# Minibinder variants against a Mycobacteriaceae TetR family regulator

The target is a TetR family transcriptional regulator from Mycobacteriaceae.

Target sequence: MASTNGDRRGPGRPPNPQRARERQRTLTEAAALEFAEKGYHKASITDITQRAGAGRGTFYLYFDTKRDALDAVIDSYFQRTLAAVNDTSDLSGNAGDFEQHLRTVFTRLFDMLDNSPEIMQVILREGLLDSAMTKRMFGILDLIESVNIIIIEQARVDGTITSAVDATFLAHAITGLSMAATLKAVRGELTGDAREAYIDSFIELVRSITTIPPALANS

Starting binder sequence: RKKLRRKILKELLAKFMNYRGVDYEYDDDDSDEDLIDFLNSDYDADNDITQIIKKIIRKILKAD

The predicted pose of the binder on its target:
Amino acid sequence: MASTNGDRRGPGRPPNPQRARERQRTLTEAAALEFAEKGYHKASITDITQRAGAGRGTFYLYFDTKRDALDAVIDSYFQRTLAAVNDTSDLSGNAGDFEQHLRTVFTRLFDMLDNSPEIMQVILREGLLDSAMTKRMFGILDLIESVNIIIIEQARVDGTITSAVDATFLAHAITGLSMAATLKAVRGELTGDAREAYIDSFIELVRSITTIPPALANS
Amino acid sequence: RKKLRRKILKELLAKFMNYRGVDYEYDDDDSDEDLIDFLNSDYDADNDITQIIKKIIRKILKAD
């Protein structure tokens, strides 16, 4: 009845928060599949609820509109990306911690693309749907870059990054190469040995710009 | 260094609030008050992205 997601005063609150979150997640996954298969405009709320094994009324417990479900699909990719970056960002000044962080983030990114390709298909198809979605996509990129800048500055404070590389530029470079890897993976590229070679090359590039060689440091 | 880190965190909060559709401005001063207020608030508490942003801010503030 009332929209209880994000509404703290609605009547008739849903079951416990964990169960409600699980149902919303199931609906979001069903929406991603329908949007990926049919496109946003042809997908219907009825199709989404049928795929989720839920009634149409269940959809309206979590989303006011089909557009809200599209937004939730987009946010699910963003949430997973931010979680991967945050979960591996504990850098303590040990040699290689920043490199291991980046390797782990790429591994999780590739896992997400392998296990849930429909979400990236929706992003590529619908991410520029209109001016509001375009603004949302740029906002997501800005947030990811800001988190990367924070991690890079912390790594410099810890001594993990020893060069004077501009943190904003490095964050742009990391984000840009991640997007390029994503686009290749969506096309069925970067599998097996090619994936490992790409990750190794990315790490080597980052190492070359984040550390001062010993001979140069002693000059 | 604390001043630079504080500024970067306040910018993160502002970008997050803008992404959520809130016009948000922060005080560019030496205070953590805006960050602490956000962390202690129940703003959008059920949202997964909001919780991740809070975790990031807590982690960096605690690193002092």

Nothing here is measured in a lab: the structures are predicted, and each effect is judged from a model's assessment of the interface.

## A45D and D48N

Together, A45D and D48N are predicted to be neutral, so the starting binder remains the template, the best design so far. Binder loop position 45 makes no lasting target contact with either side chain. In helix 3, N48 gives up the salt bridge from D48 to target R21 but still rests against target Q79, suggesting that the bridge is dispensable.

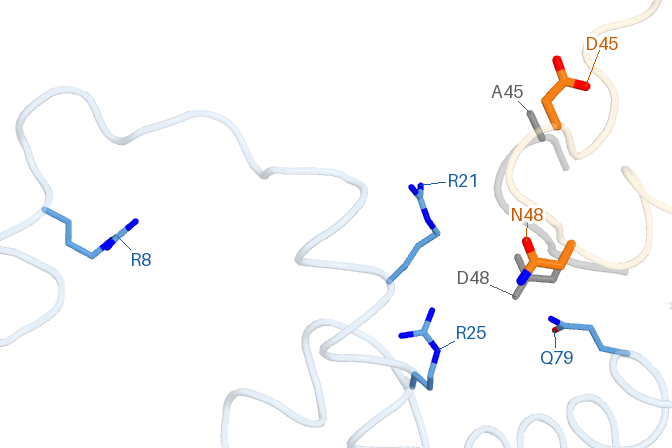
D48N and A45D with target R8, R21, R25 and Q79, showing old side chains in gray, new ones in orange and target residues in blue. Dashes in these pictures mark polar contacts in a single prediction; only those that persist from model to model count as bonds in the text.

## D48P

D48P is predicted to boost binding and joins the template. Proline keeps the contact with target Q79 and loses the salt bridge to target R21, while binder Y19 loses contact with target R136. These contacts do not explain the gain. Proline's rigid backbone may help set the beginning of helix 3.

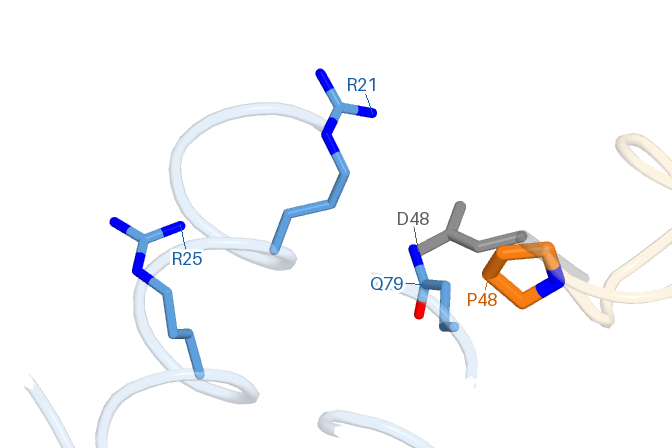
D48P with target R21, R25 and Q79.

## R1K

R1K has no appreciable predicted effect and is not retained. Both long, basic side chains lie against target V157, as befits a conservative change. Elsewhere, binder Y19 and I49 reach target F78, and I49 leaves target L82.

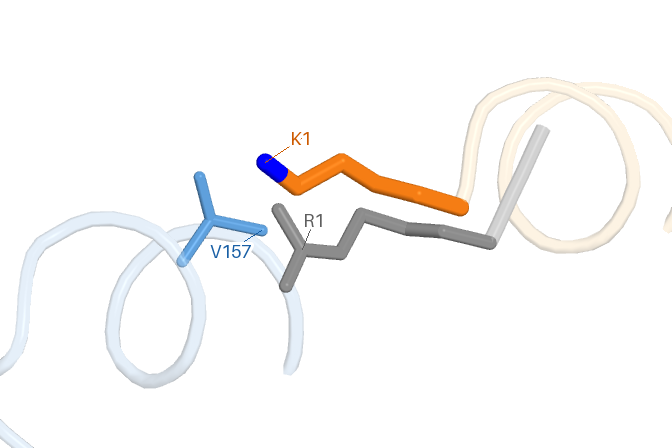
R1K beside target V157.

## F16L and I60V

The pair F16L and I60V is predicted to be neutral, leaving the template as it is. Binder L16 meets target L143 as phenylalanine does. Binder I60 contacts target I150 and Q154, whereas the shorter valine only grazes I150. Binder K59 also switches a hydrogen bond from target S89 to T88. Smaller hydrophobic side chains appear tolerable in this combination.

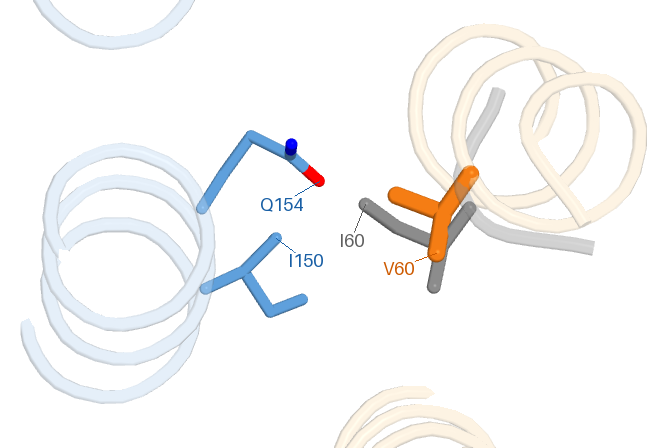
I60V with target I150 and Q154.

## P48N

P48N produces a large predicted loss, and proline stays. The template's P48 sits against target Q79, but the variant cannot be placed reliably on the target. Losing proline's backbone constraint may contribute. However, N48 alongside A45D performs like the starting binder, so the severity here is not fully explained.

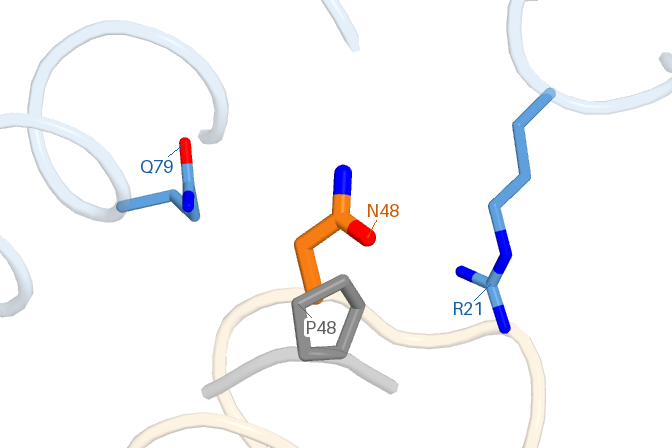
P48N with target R21 and Q79.

## R5E and K55R

Combining R5E with K55R leaves predicted binding unchanged, and neither is kept. Binder position 5, in helix 1, has no stable target partner before or after the charge reversal. At binder position 55, both lysine and arginine merely brush target N86. Both sites seem peripheral.

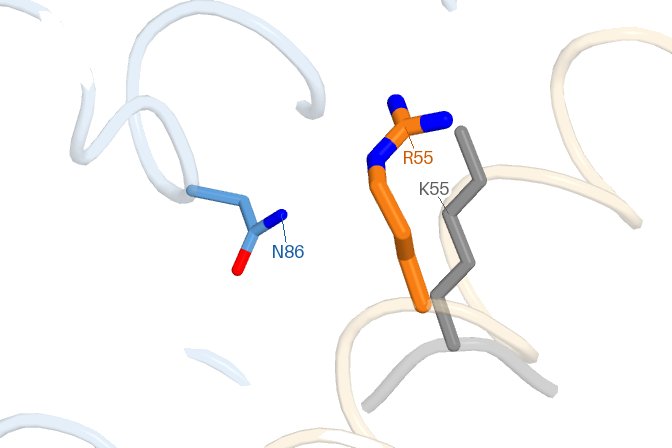
K55R beside target N86.

## Y19R

Y19R is predicted to diminish binding sharply and is discarded. In the template, Y19 of helix 1 hydrogen-bonds to target D75 and nestles against target G139, I140 and L143. With arginine, no dependable binding arrangement emerges. A flexible, charged side chain is probably a poor substitute for a ring that covers nonpolar surface while presenting a hydroxyl group.

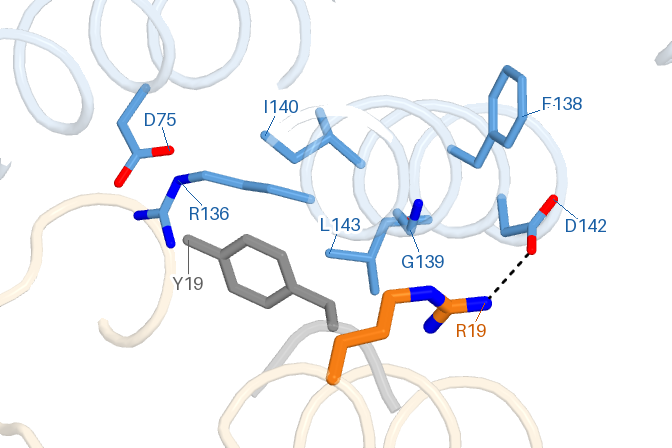
Y19R amid target residues including D75, R136, G139, I140 and L143.

## R1V

R1V is predicted to be neutral and is not adopted. Valine only skims target V157, which arginine contacts more fully. Binder Y19 and I49 both gain target F78, while losing target L143 and L82, respectively. Taken with R1K, this suggests that the binder's first residue contributes little.

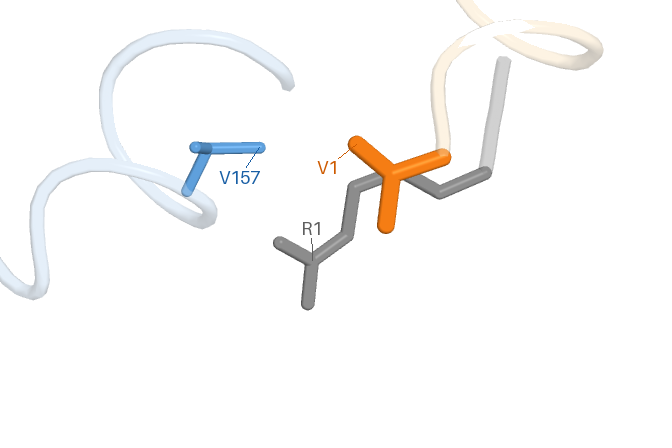
R1V beside target V157.

## L12F

L12F gives neither a predicted gain nor a loss, so leucine remains. In helix 1, L12 contacts target S146 and I150, whereas phenylalanine spans target L143, V147 and I150. Binder Y19 and I49 gain target F78, but binder K15 loses target D142 and I49 loses target L82. The hydrophobic patch seems to accept a larger residue without rewarding it.

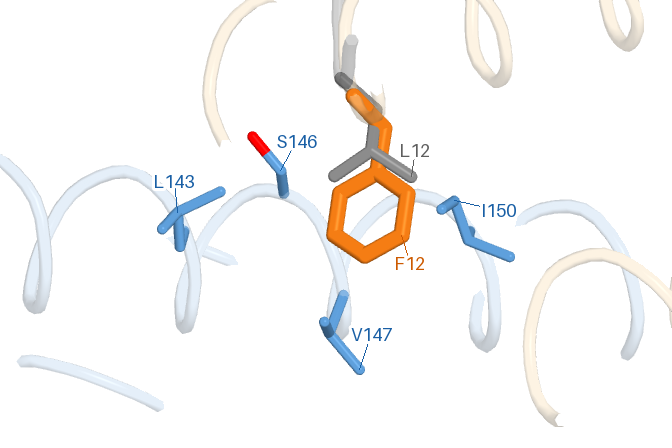
L12F with target L143, S146, V147 and I150.

## P48T

P48T is predicted to be deleterious and is set aside. Threonine touches target Q79 just as proline does, so the contacts offer no explanation. Proline outperforms aspartate, asparagine and threonine here, which points to a role in shaping the binder's backbone.

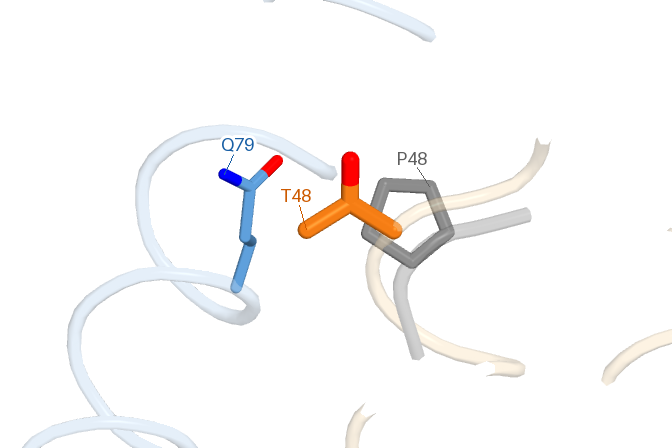
P48T beside target Q79.

## N18E

With N18E, predicted binding stays level and the template stands. Neither side chain at this helix 1 position engages the target consistently. Other contacts shuffle without net effect: for example, binder L9 reaches target I150, and binder Y19 trades target G139 for F78.

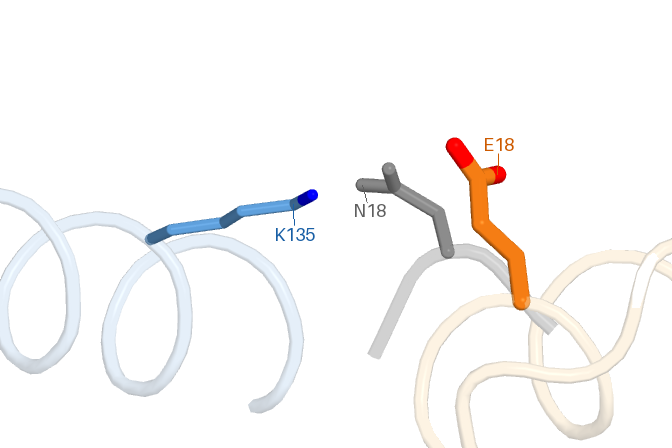
N18E with target K135.

## R20E and I56H

R20E with I56H brings a predicted loss, and both are dropped. Binder E20 removes the positive charge near target R136 but finds no steady partner. Binder I56 lies against target N86, V147 and I150; histidine hydrogen-bonds to N86 and keeps I150 but loses V147. Along helix 3, P48 and I52 also lose target Q79 and A83, respectively. A polar ring may unsettle this helix, although the two changes cannot be separated.

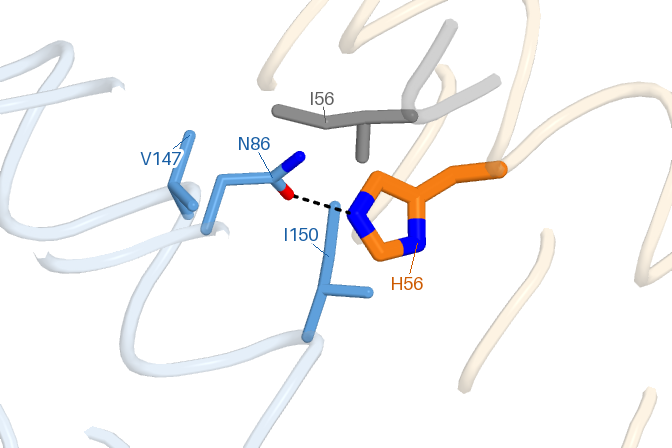
I56H with target N86, V147 and I150.

## L4R and I49S

The variant carrying L4R and I49S is predicted to be neutral and is not taken forward. Binder L4 hardly reaches target E153, whereas arginine forms a salt bridge with it. Binder S49 contacts target F78 in place of isoleucine's partners, target Q79 and L82. The changes could each be minor or could offset one another.

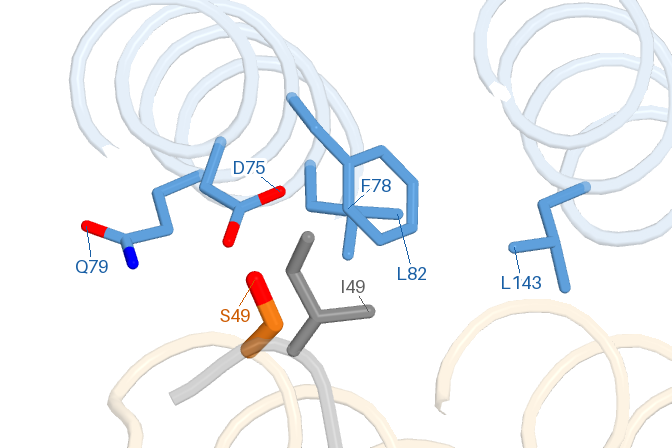
I49S with target D75, F78, Q79, L82 and L143.

## K55Q and I60Y

K55Q and I60Y together are predicted to be beneficial, and both enter the template. Binder position 55 remains in marginal contact with target N86, and Y60 retains isoleucine's partners, target I150 and Q154. In helix 1, Y19 gains target F78 and R136 but loses G139, K15 moves from target D142 to L143, and F16 loosens from L143. The broad tyrosine ring may cover its partly polar site better, but no variant isolates either change.

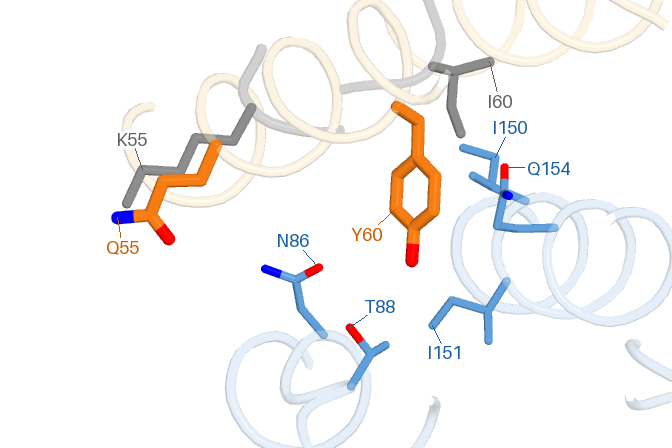
I60Y and K55Q with target N86, T88, I150, I151 and Q154.

## F16K

F16K is predicted to diminish binding, so phenylalanine is retained. Both residues make only glancing contact with target L143. Nearby, binder K15 shifts from target L143 to D142, and binder Y19 loses target F78 while gaining G139 and a hydrogen bond to R136. Since leucine is tolerated at position 16 alongside I60V, the site probably needs hydrophobic character more than an aromatic ring.

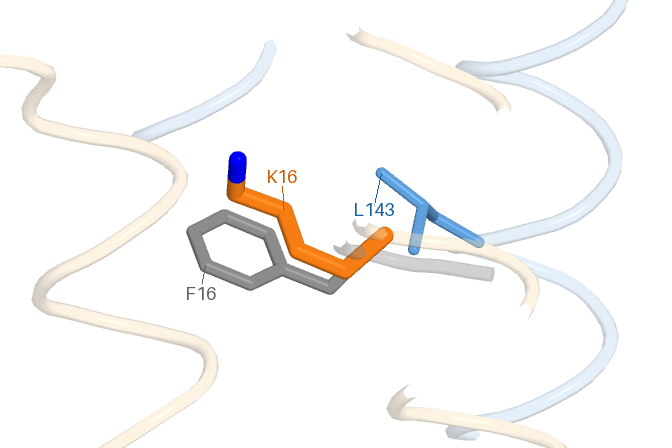
F16K beside target L143.

## Y19D and Q55G

Y19D combined with Q55G is predicted to be deleterious, and the template is unchanged. Binder D19 keeps only target L143, losing tyrosine's hydrogen bond to target D75 and its contacts with F78, R136 and I140. Binder G55 gives up a faint contact with target N86. Removing tyrosine is a plausible cause, in line with Y19R, but glycine may also destabilize helix 3.

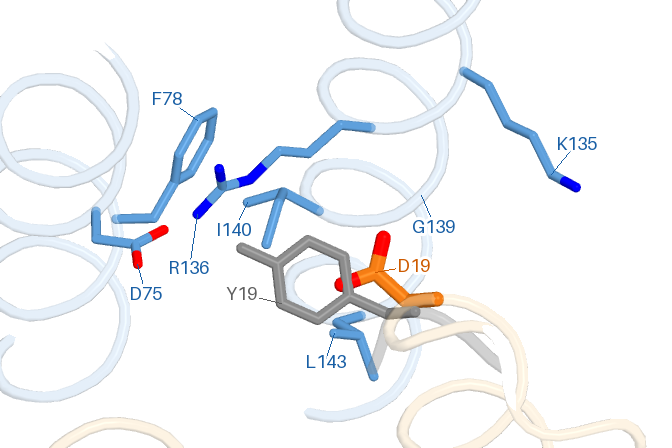
Y19D amid target residues including D75, F78, R136, I140 and L143.

## I49S

On its own, I49S is predicted to be neutral and is not kept. Binder I49 contacts target D75, F78 and Q79, of which serine retains only F78. Meanwhile, binder F16 settles against target F78 and L143, and binder L12 reaches target V147. This repacking may compensate for the smaller side chain.

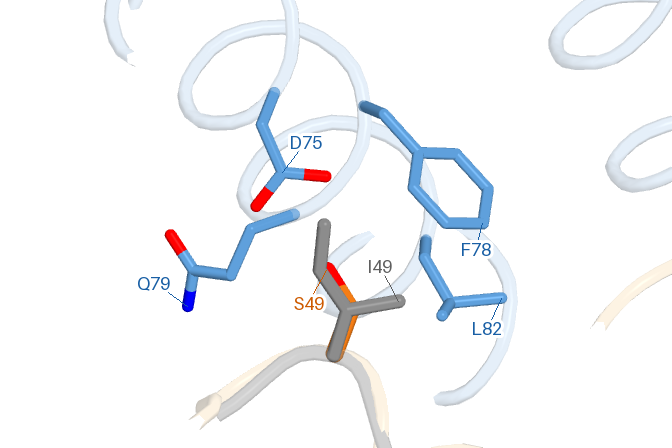
I49S with target D75, F78, Q79 and L82.

## I8L

I8L yields a predicted gain and is carried forward. Leucine preserves this helix 1 position's contacts with target I149 and I150 and extends to target E153. Binder L4 also closes on E153, and binder L12 gains target V147. Leucine's different branching and greater helix propensity may seat the helix more snugly.

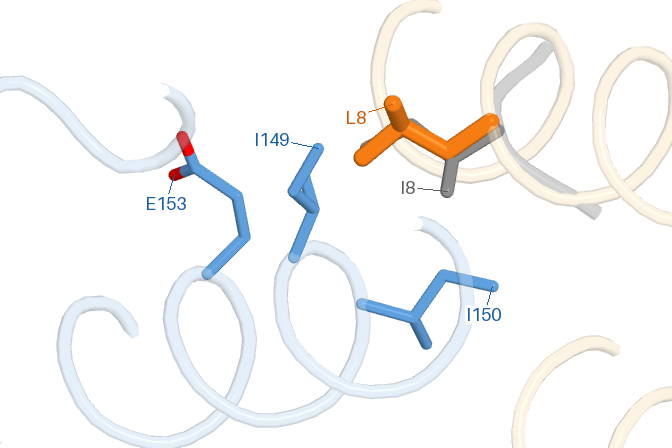
I8L with target I149, I150 and E153.

## The design with I8L, D48P, K55Q and I60Y

The best design overall carries I8L, D48P, K55Q and I60Y. It shows a large predicted gain over the starting binder, and its interface is modelled with confidence.

Final binder sequence: RKKLRRKLLKELLAKFMNYRGVDYEYDDDDSDEDLIDFLNSDYDADNPITQIIKQIIRKYLKAD

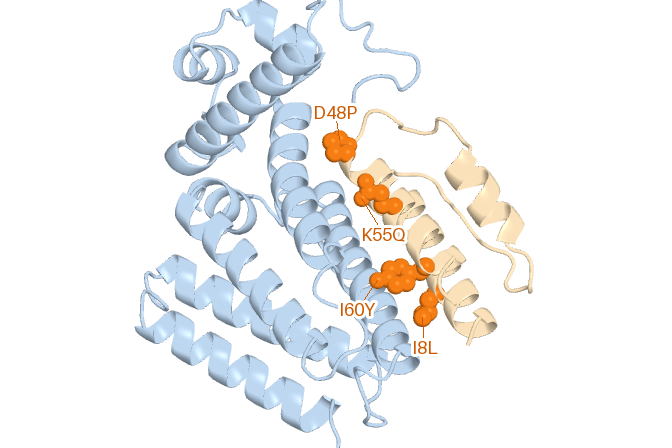
The whole final complex, with the target in pale blue, the binder in pale orange and side chains that differ from the start as orange spheres.

## What the target wants from a binder

The predictions favor a mostly hydrophobic face formed by binder helices 1 and 3, edged with hydrogen bonds. On helix 1, they favor leucine at position 8 against target I149, I150 and E153, and leucine or phenylalanine at positions 12 and 16, near target L143, V147 and I150. Position 19 prefers tyrosine, which hydrogen-bonds to target D75 and lies among F78, R136, I140 and L143. Binder K15 adds a hydrogen bond to target S146.

On helix 3, the predictions favor proline at position 48 and the pairing of Q55 with Y60, whose ring meets target I150 and Q154. Binder I52, I53 and I56 cover target L82, A83, N86 and V147, and binder K59 hydrogen-bonds to target N86 and T88, though none of these binder residues is varied alone. Binder positions 1, 5, 18, 45 and 49 appear tolerant.

The predictions disfavor replacing binder P48 or placing charged residues at positions 16 and 19, as well as combining R20E with I56H. Variants that add or remove a peripheral salt bridge can be neutral, so nonpolar fit and backbone shape appear to matter more for predicted binding.